# Shaping a nanobody against SepF

The target is the cell division protein SepF from Methanomicrobia, and the binder is a 121-residue nanobody.

Target sequence: MANKGIIGKLFGSKPADGLDDYTEINLEEIEEAQGSGPAETYVRVGELASLGQIPELKREIYNGNIVIADITPIKGDSLTRDRALKDLKQVALDVSGDIAMINDNQVVVTPMSIKIDRTKFTSK

Starting nanobody: QVQLVESGGGLVQAGDSLRLSCAASGLTLSKYQLGWFRQAPGREREFVASITKGGSTYYGTDSVKGRFAISRDNAKNTMYLQMNSLKPEDTAVYYCAAAGVNEDGEPVGYWGQGTQVTVSS

Predicted structure:
Amino acid sequence: MANKGIIGKLFGSKPADGLDDYTEINLEEIEEAQGSGPAETYVRVGELASLGQIPELKREIYNGNIVIADITPIKGDSLTRDRALKDLKQVALDVSGDIAMINDNQVVVTPMSIKIDRTKFTSK
Amino acid sequence: QVQLVESGGGLVQAGDSLRLSCAASGLTLSKYQLGWFRQAPGREREFVASITKGGSTYYGTDSVKGRFAISRDNAKNTMYLQMNSLKPEDTAVYYCAAAGVNEDGEPVGYWGQGTQVTVSS
């Protein structure tokens, strides 16, 4: 089936002939092809390298967005990591959202109304 | 000054309906995440329902789904909770809440003072 509509506008791909121009994707066309307006909810992804970044995460959650934070930069400092996770838990609780580690390095924090289903999606 | 004021509570019989209202002054409700919460004596406050800035609705437990409906009237700057088929376990103080980021970029949360709903068997 041909990729028509929004996705169909993304590619003008050409055989790879050593020219990067044939493989470049025009991001403006992607945005235009997808149309419409800003999303109601965003997923924000970033690194949490210090406690000083928690206020920005809090603003995202209070704005109704989901945050996925990579805590790798602070994992080796157990005091900072534990304090950061406590503060993030409080942000989630204050808006009746949710918080969970999705792996050893990443935490997801959600705003009001969005809960993290802890049932594994995979069949195993 | 920001105020959220609940109304519509009272004493009803099991099976009855009530509609709670949350009127806001000092903020525009459509710019905030909005929710209803309840607290029964001796229990922790629990989430009942919410409505996003874009109008999507969510409900806390299966016992609330299908019986309660949250809505928002932007022209009246008022949020509602329609409660049908009320049960004694719905007895609680009901609070409306708003969470968001104000014009100064500060995360803010507001709570109403609560309205009592009592459902007798």

The site on SepF combines helical residues (Lys58, Arg59, Ile61, Tyr62, Asn63, Asp94, Val95) with loop residues (Glu40, Gly64, Ser96, Pro111, Met112, Ser113). Numbering runs sequentially along each chain, not by an antibody scheme, and every change is in the nanobody. All structures and binding effects here are computed rather than measured.

## Step 1: Ser56→Lys + Ala99→Phe

How does this variant fare against the starting design?

Result: It is predicted to fare better, and both changes carry forward.

In CDR3, Ala99 only grazes SepF's Tyr62, Val95 and Met112, whereas Phe99 packs against all three and Asp94. Framework Phe47 also gains contact with target Met112. In CDR2, Lys56 gives up serine's hydrogen bond to target Glu40. Filling a largely hydrophobic hollow plausibly outweighs that loss, though neither change is tested alone.

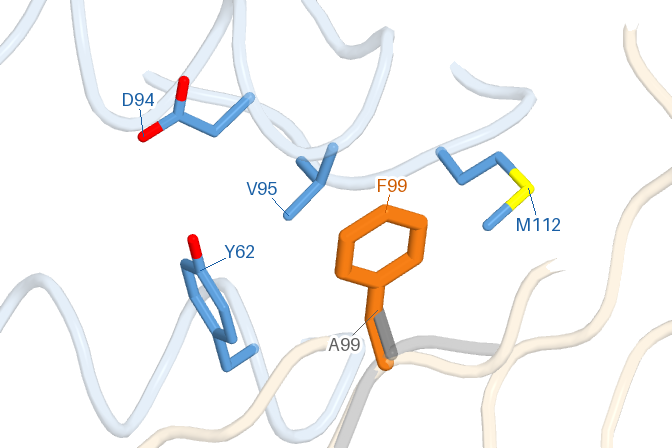
Ala99→Phe beside Tyr62, Asp94, Val95 and Met112, with the old side chain gray, the new one orange and target residues blue. The close-ups each come from a single predicted structure, whose polar contacts are dashed; some don't hold up in repeat predictions, and the text doesn't count them.

## Step 2: Gln33→Val + Gly100→Tyr

Is this pair neutral for binding?

Result: No, it is predicted to be highly detrimental.

The variant has no reliable bound structure. In the best design so far, CDR1's Gln33 hydrogen-bonds to the backbone of SepF's Ile61, Tyr62 and Met112, which valine's side chain cannot do. CDR3's Gly100 bonds backbone to backbone with target Tyr62, a close approach that tyrosine may obstruct.

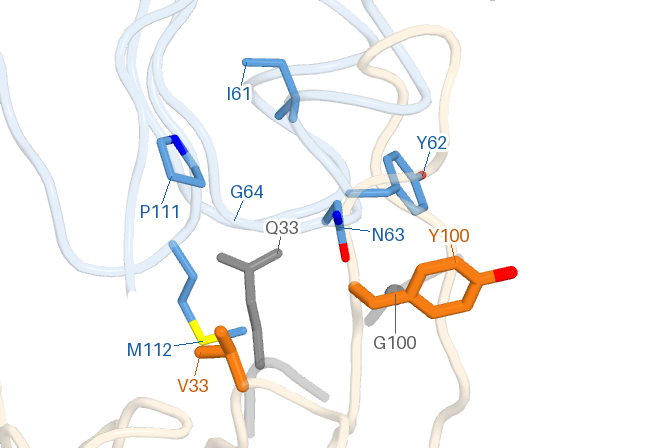
Gln33→Val + Gly100→Tyr laid onto the earlier pose, near target Ile61, Tyr62 and Met112.

## Step 3: Phe99→Leu + Val108→Leu

Stronger binder, weaker binder, or no change?

Result: A much weaker binder, by prediction.

Leu99 keeps SepF's Val95 and Met112 but loses Tyr62 and Asp94, and the nanobody's Gln33 lets go of Met112. CDR3 position 108 only brushes target Tyr62 either way. Leucine is hydrophobic, but apparently too small to replace the ring at 99.

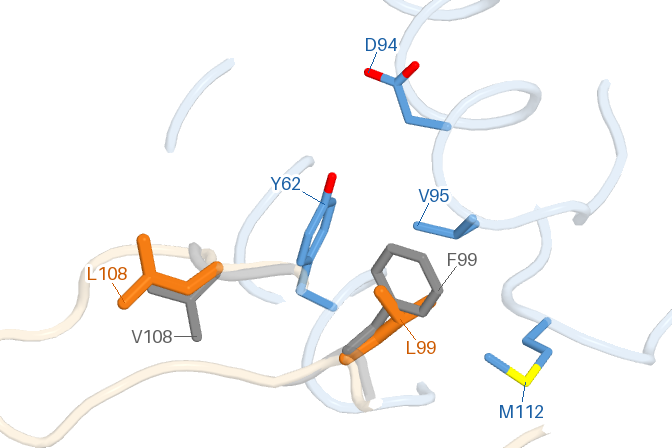
Phe99→Leu + Val108→Leu with target Tyr62, Asp94, Val95 and Met112.

## Step 4: Phe99→Ala + Gly100→Val

How does this variant compare with the best design so far?

Result: It is predicted to fare far worse.

No dependable binding arrangement emerges. The starting design has Ala99 and still docks, so suspicion falls on Val100, whose branched side chain may hinder the backbone's approach to SepF's Tyr62.

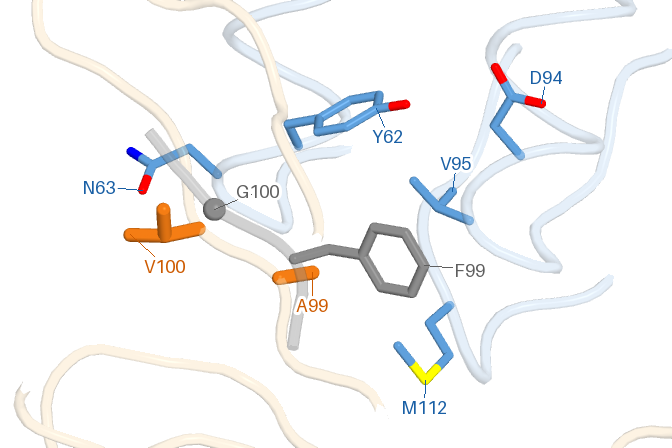
Phe99→Ala + Gly100→Val laid onto the earlier pose, near target Tyr62, Val95 and Met112.

## Step 5: Phe99→Leu + Pro107→Met

Does this pair leave binding unchanged?

Result: No, the modelled effect is detrimental.

Leu99 again loses SepF's Tyr62 and Asp94, and the nanobody's Phe47 leaves Met112. In CDR3, Met107 preserves proline's packing on target Lys58, Arg59 and Tyr62, while Gly105 gains a backbone hydrogen bond to Arg59. That bond seems too little to repay the lost packing.

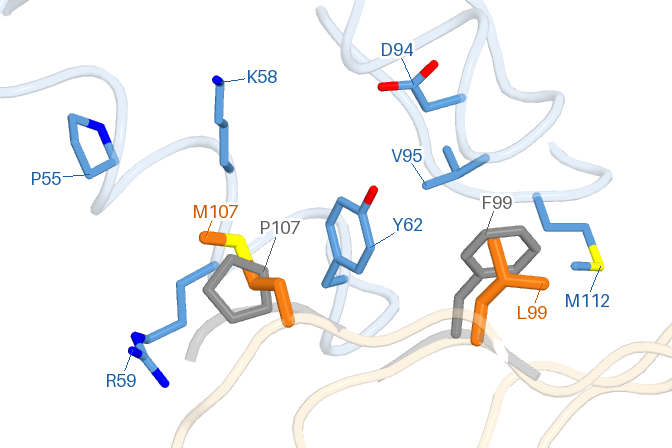
Phe99→Leu + Pro107→Met with target Lys58, Arg59, Tyr62, Val95 and Met112.

## Step 6: Tyr58→Gly + Gly100→Lys

Which bin fits: stronger, weaker, or no change?

Result: Much weaker predicted binding.

Removing CDR2's Tyr58 ring ends its packing on SepF's Ser113. Lys100 loses glycine's backbone bond to target Tyr62, and the nanobody's Gln33 loses its bonds to Ile61 and Tyr62. A side chain at 100 may push the nanobody off this helix.

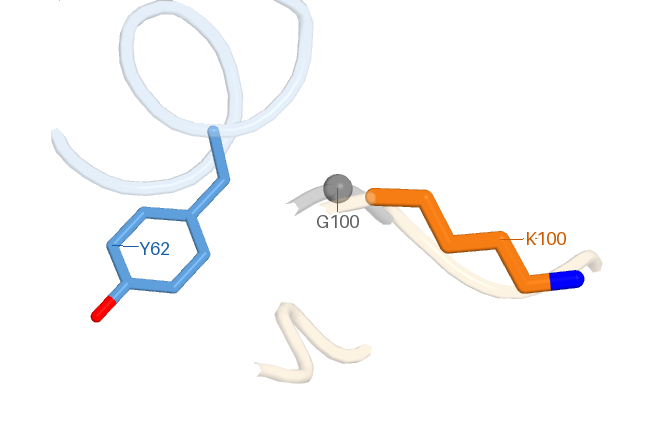
Gly100→Lys beside target Tyr62.

## Step 7: Phe99→Leu + Gly100→Phe

How does this variant fare against the best design so far?

Result: Far worse, according to the prediction.

No convincing complex forms. Both earlier Leu99 variants still dock, which points toward Phe100. Moving the ring one position along probably takes it out of the hollow and puts it where the backbone needs to meet SepF's Tyr62.

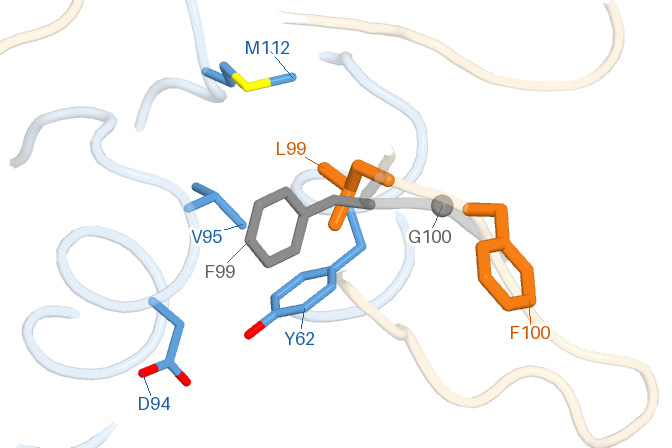
Phe99→Leu + Gly100→Phe with target Tyr62, Asp94, Val95 and Met112.

## Step 8: Ser50→Asp + Val101→Thr

Is this a neutral pair of changes?

Result: No, it is expected to be detrimental.

CDR2's Asp50 keeps serine's packing on SepF's Met112 and its hydrogen bond to Ser113. CDR3's Thr101 still packs on target Arg59 and Asn63, adding a backbone hydrogen bond to Asn63. Yet the nanobody's Gln33 loses all three bonds to the target backbone. Either change might shift the fit enough to cost bonds elsewhere.

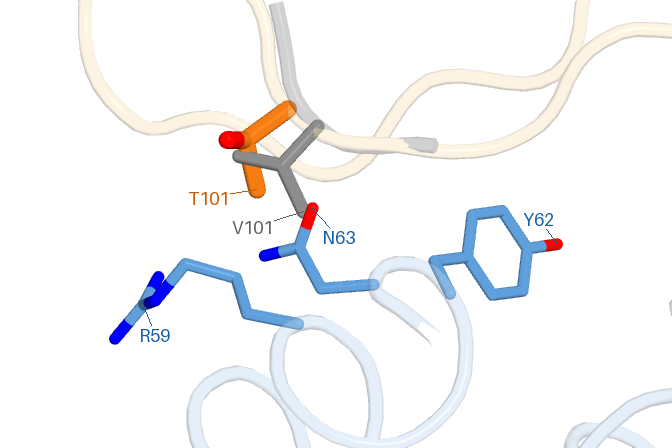
Val101→Thr with target Arg59, Tyr62 and Asn63.

## Step 9: Tyr58→Phe + Gly100→His

Would you call this stronger, weaker, or unchanged?

Result: Much weaker, as modelled.

The variant finds no trustworthy position on SepF. Phe58 removes only a hydroxyl from the ring lying against target Ser113, while His100 adds a whole ring at the backbone contact with Tyr62. The latter is the likelier culprit.

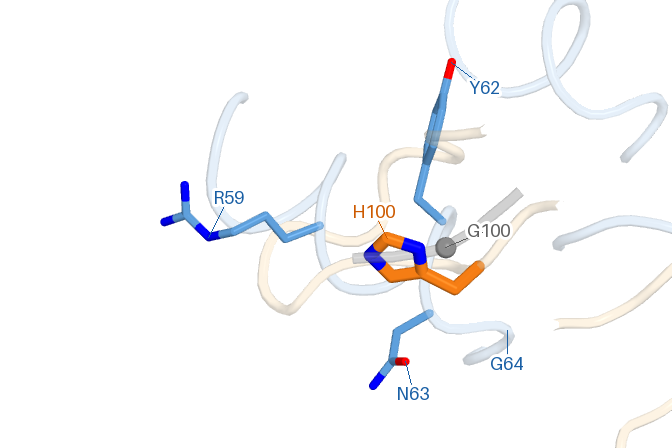
Gly100→His laid onto the earlier pose, near target Arg59, Tyr62 and Asn63.

## Step 10: Val101→Leu + Gly105→Arg

How does this pair compare with the best design so far?

Result: It is predicted to fare better, and both changes join Lys56 and Phe99 going forward.

Leu101 packs on SepF's Arg59 and Asn63, as valine does, and Arg105 only skims Arg59, as glycine does. These contacts do not explain the gain. Leucine may cover the hydrocarbon part of Arg59 more fully, but neither change can claim the credit alone.

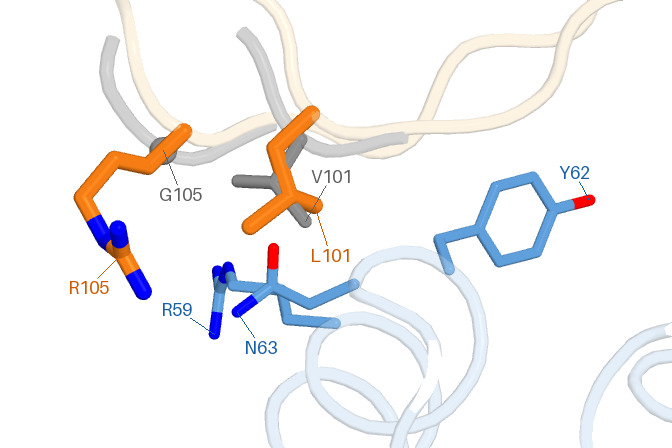
Val101→Leu + Gly105→Arg with target Arg59, Tyr62 and Asn63.

## Step 11: Thr52→Arg + Leu101→Tyr

Is binding indifferent to this pair?

Result: No, the computed effect is severely detrimental.

No credible docking remains. CDR2's Thr52 normally hydrogen-bonds to SepF's Glu40; arginine complements that charge but may be too long. Tyr101 could also be too bulky for leucine's place against target Arg59 and Asn63.

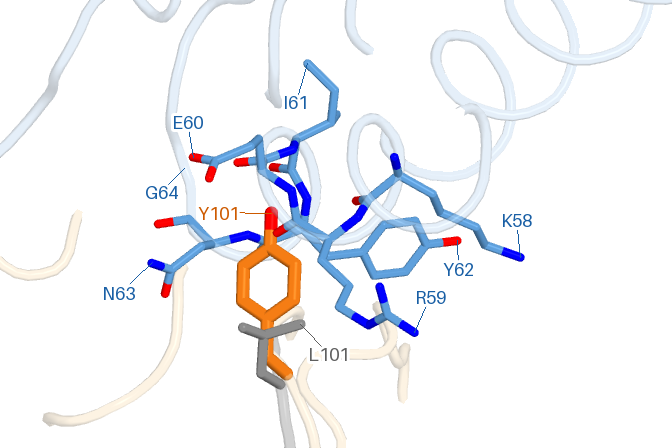
Leu101→Tyr laid onto the earlier pose, near target Arg59, Tyr62 and Asn63.

## Step 12: Gln33→Val + Val108→Met

Where does this variant belong: stronger, weaker, or no change?

Result: A weaker binder, by prediction.

Val33 retains packing on SepF's Met112 but loses Gly64 and all three hydrogen bonds. Met108 stays peripheral, and the nanobody's Gly100 regains a backbone bond to target Tyr62. Losing glutamine's amide is the likely cost. Since this variant still docks, step 2's larger drop probably involves Tyr100.

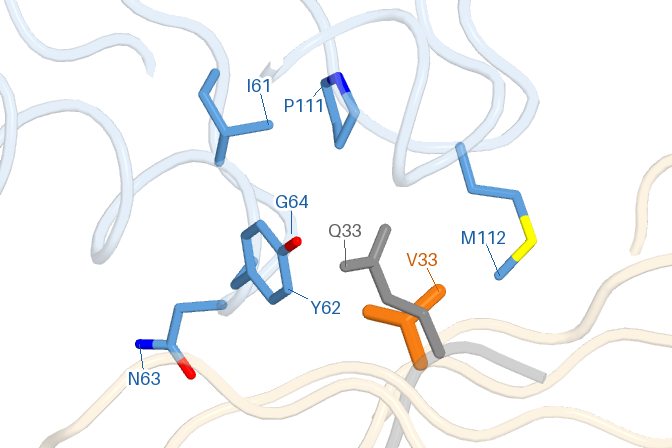
Gln33→Val with target Ile61, Tyr62, Gly64 and Met112.

## Step 13: Tyr58→Asn + Phe99→Thr

How does this variant stand against the best design so far?

Result: It is predicted to fare worse.

Asn58 still packs on SepF's Ser113, but Thr99 no longer reaches Tyr62. The nanobody's Gln33 loses two hydrogen bonds, and its Phe47 leaves target Met112. A smaller residue at 99 again seems to loosen the surrounding interface.

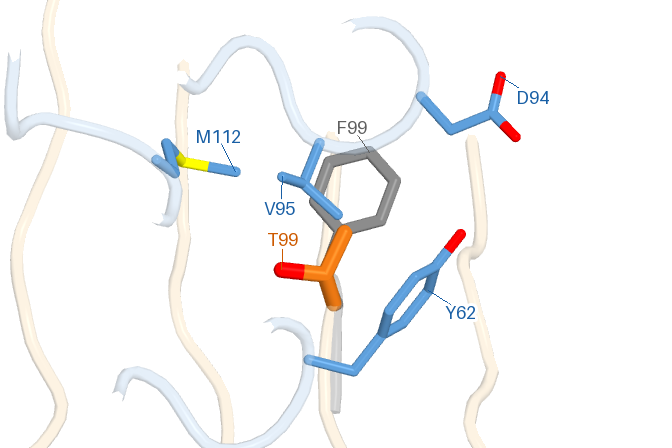
Phe99→Thr with target Tyr62, Val95 and Met112.

## Step 14: Gln33→Tyr + Val108→Ile

Are these changes neutral for binding?

Result: No, they are predicted to be highly detrimental.

Tyr33 packs only on SepF's Gly64, with none of glutamine's hydrogen bonds, and CDR2's Lys53 loses its bond to the backbone of target Asn63. Ile108 hardly touches SepF. Tyrosine can hydrogen-bond, but its rigid ring probably cannot fit where the slender amide does.

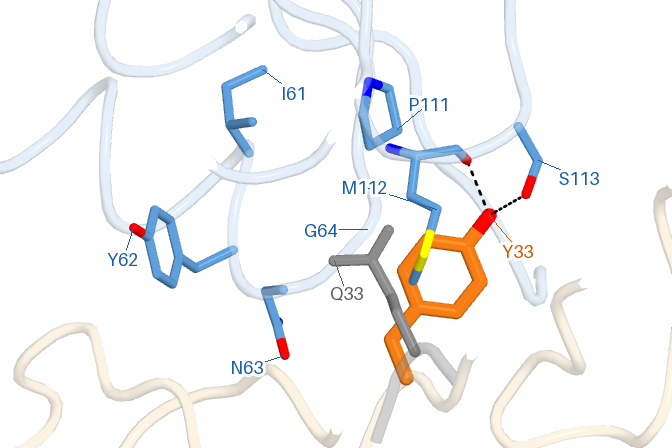
Gln33→Tyr with target Ile61, Tyr62, Asn63, Gly64 and Met112.

## Step 15: Lys53→Ala + Leu101→Glu

Is the binder stronger, weaker, or the same?

Result: Weaker, in the prediction.

Ala53 gives up lysine's hydrogen bonds to SepF's Asn63. Glu101 bonds to Asn63 and packs on Arg59, but the nanobody's Gln33 trades its three usual backbone partners for Asn63. Placing a negative charge near target Arg59 apparently does not repay this rearrangement.

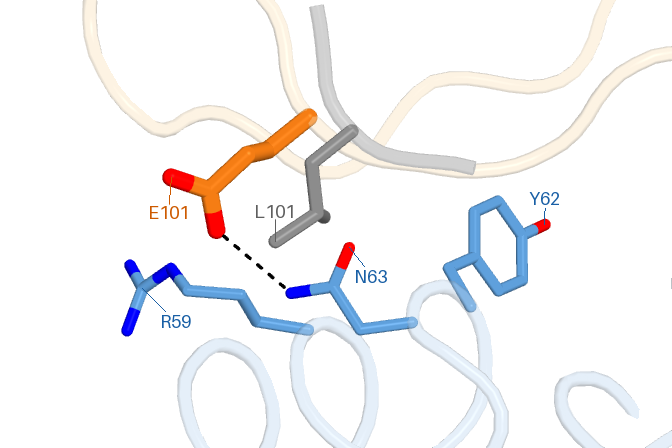
Leu101→Glu with target Arg59, Tyr62 and Asn63.

## Step 16: Tyr58→Thr + Leu101→Phe

How does this variant fare beside the best design so far?

Result: It is expected to fare far worse.

No reliable complex appears. Thr58 removes the ring against SepF's Ser113, but variants with glycine or asparagine there still dock. Phe101 is therefore the stronger suspect, echoing Tyr101 in step 11.

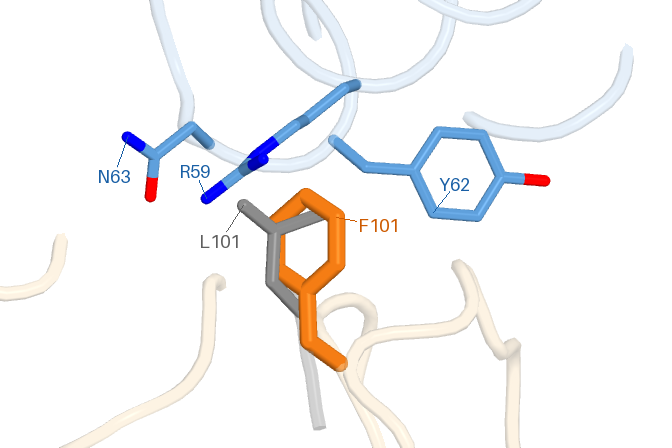
Leu101→Phe laid onto the earlier pose, near target Arg59, Tyr62 and Asn63.

## The resulting design

The best design overall comes from step 10 and carries Ser56→Lys + Ala99→Phe + Val101→Leu + Gly105→Arg. It is predicted to bind better than the starting nanobody, with moderate confidence in its modelled interface.

Final nanobody: QVQLVESGGGLVQAGDSLRLSCAASGLTLSKYQLGWFRQAPGREREFVASITKGGKTYYGTDSVKGRFAISRDNAKNTMYLQMNSLKPEDTAVYYCAAFGLNEDREPVGYWGQGTQVTVSS

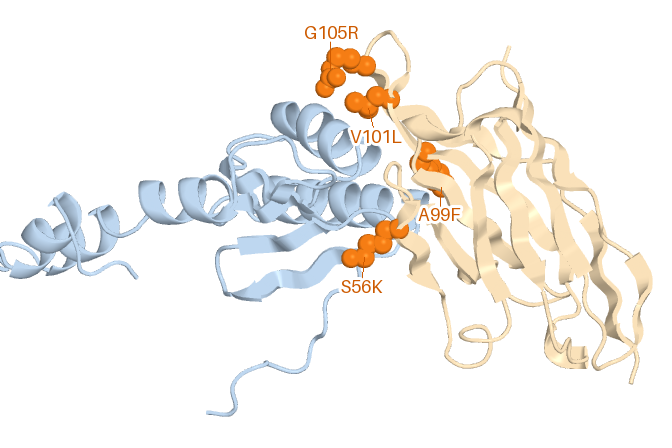
The whole final complex, with SepF pale blue, the nanobody pale orange and side chains that differ from the start as orange spheres.

## What SepF wants from a binder

The predictions favor glutamine at nanobody position 33, bonding to the backbone of SepF's Ile61, Tyr62 and Met112, and phenylalanine at 99, spanning Tyr62, Val95 and Met112. They favor glycine at 100 and a medium aliphatic side chain such as leucine at 101, against target Arg59 and Asn63.

Around that core, the nanobody's Phe37, Phe47, Ser50 and Tyr58 cover SepF's Met112 and Ser113 between them. Its Thr52 and Lys53 supply hydrogen bonds to target Glu40 and Asn63, and its Pro107 rests on the helix. Lys56 and Arg105 make little contact, so their value is uncertain.

The predictions argue against any side chain tried at 100, smaller residues at 99, rings at 101, and anything that disturbs Gln33's bonds. Because every change comes paired with another, these preferences are inferences from recurring patterns.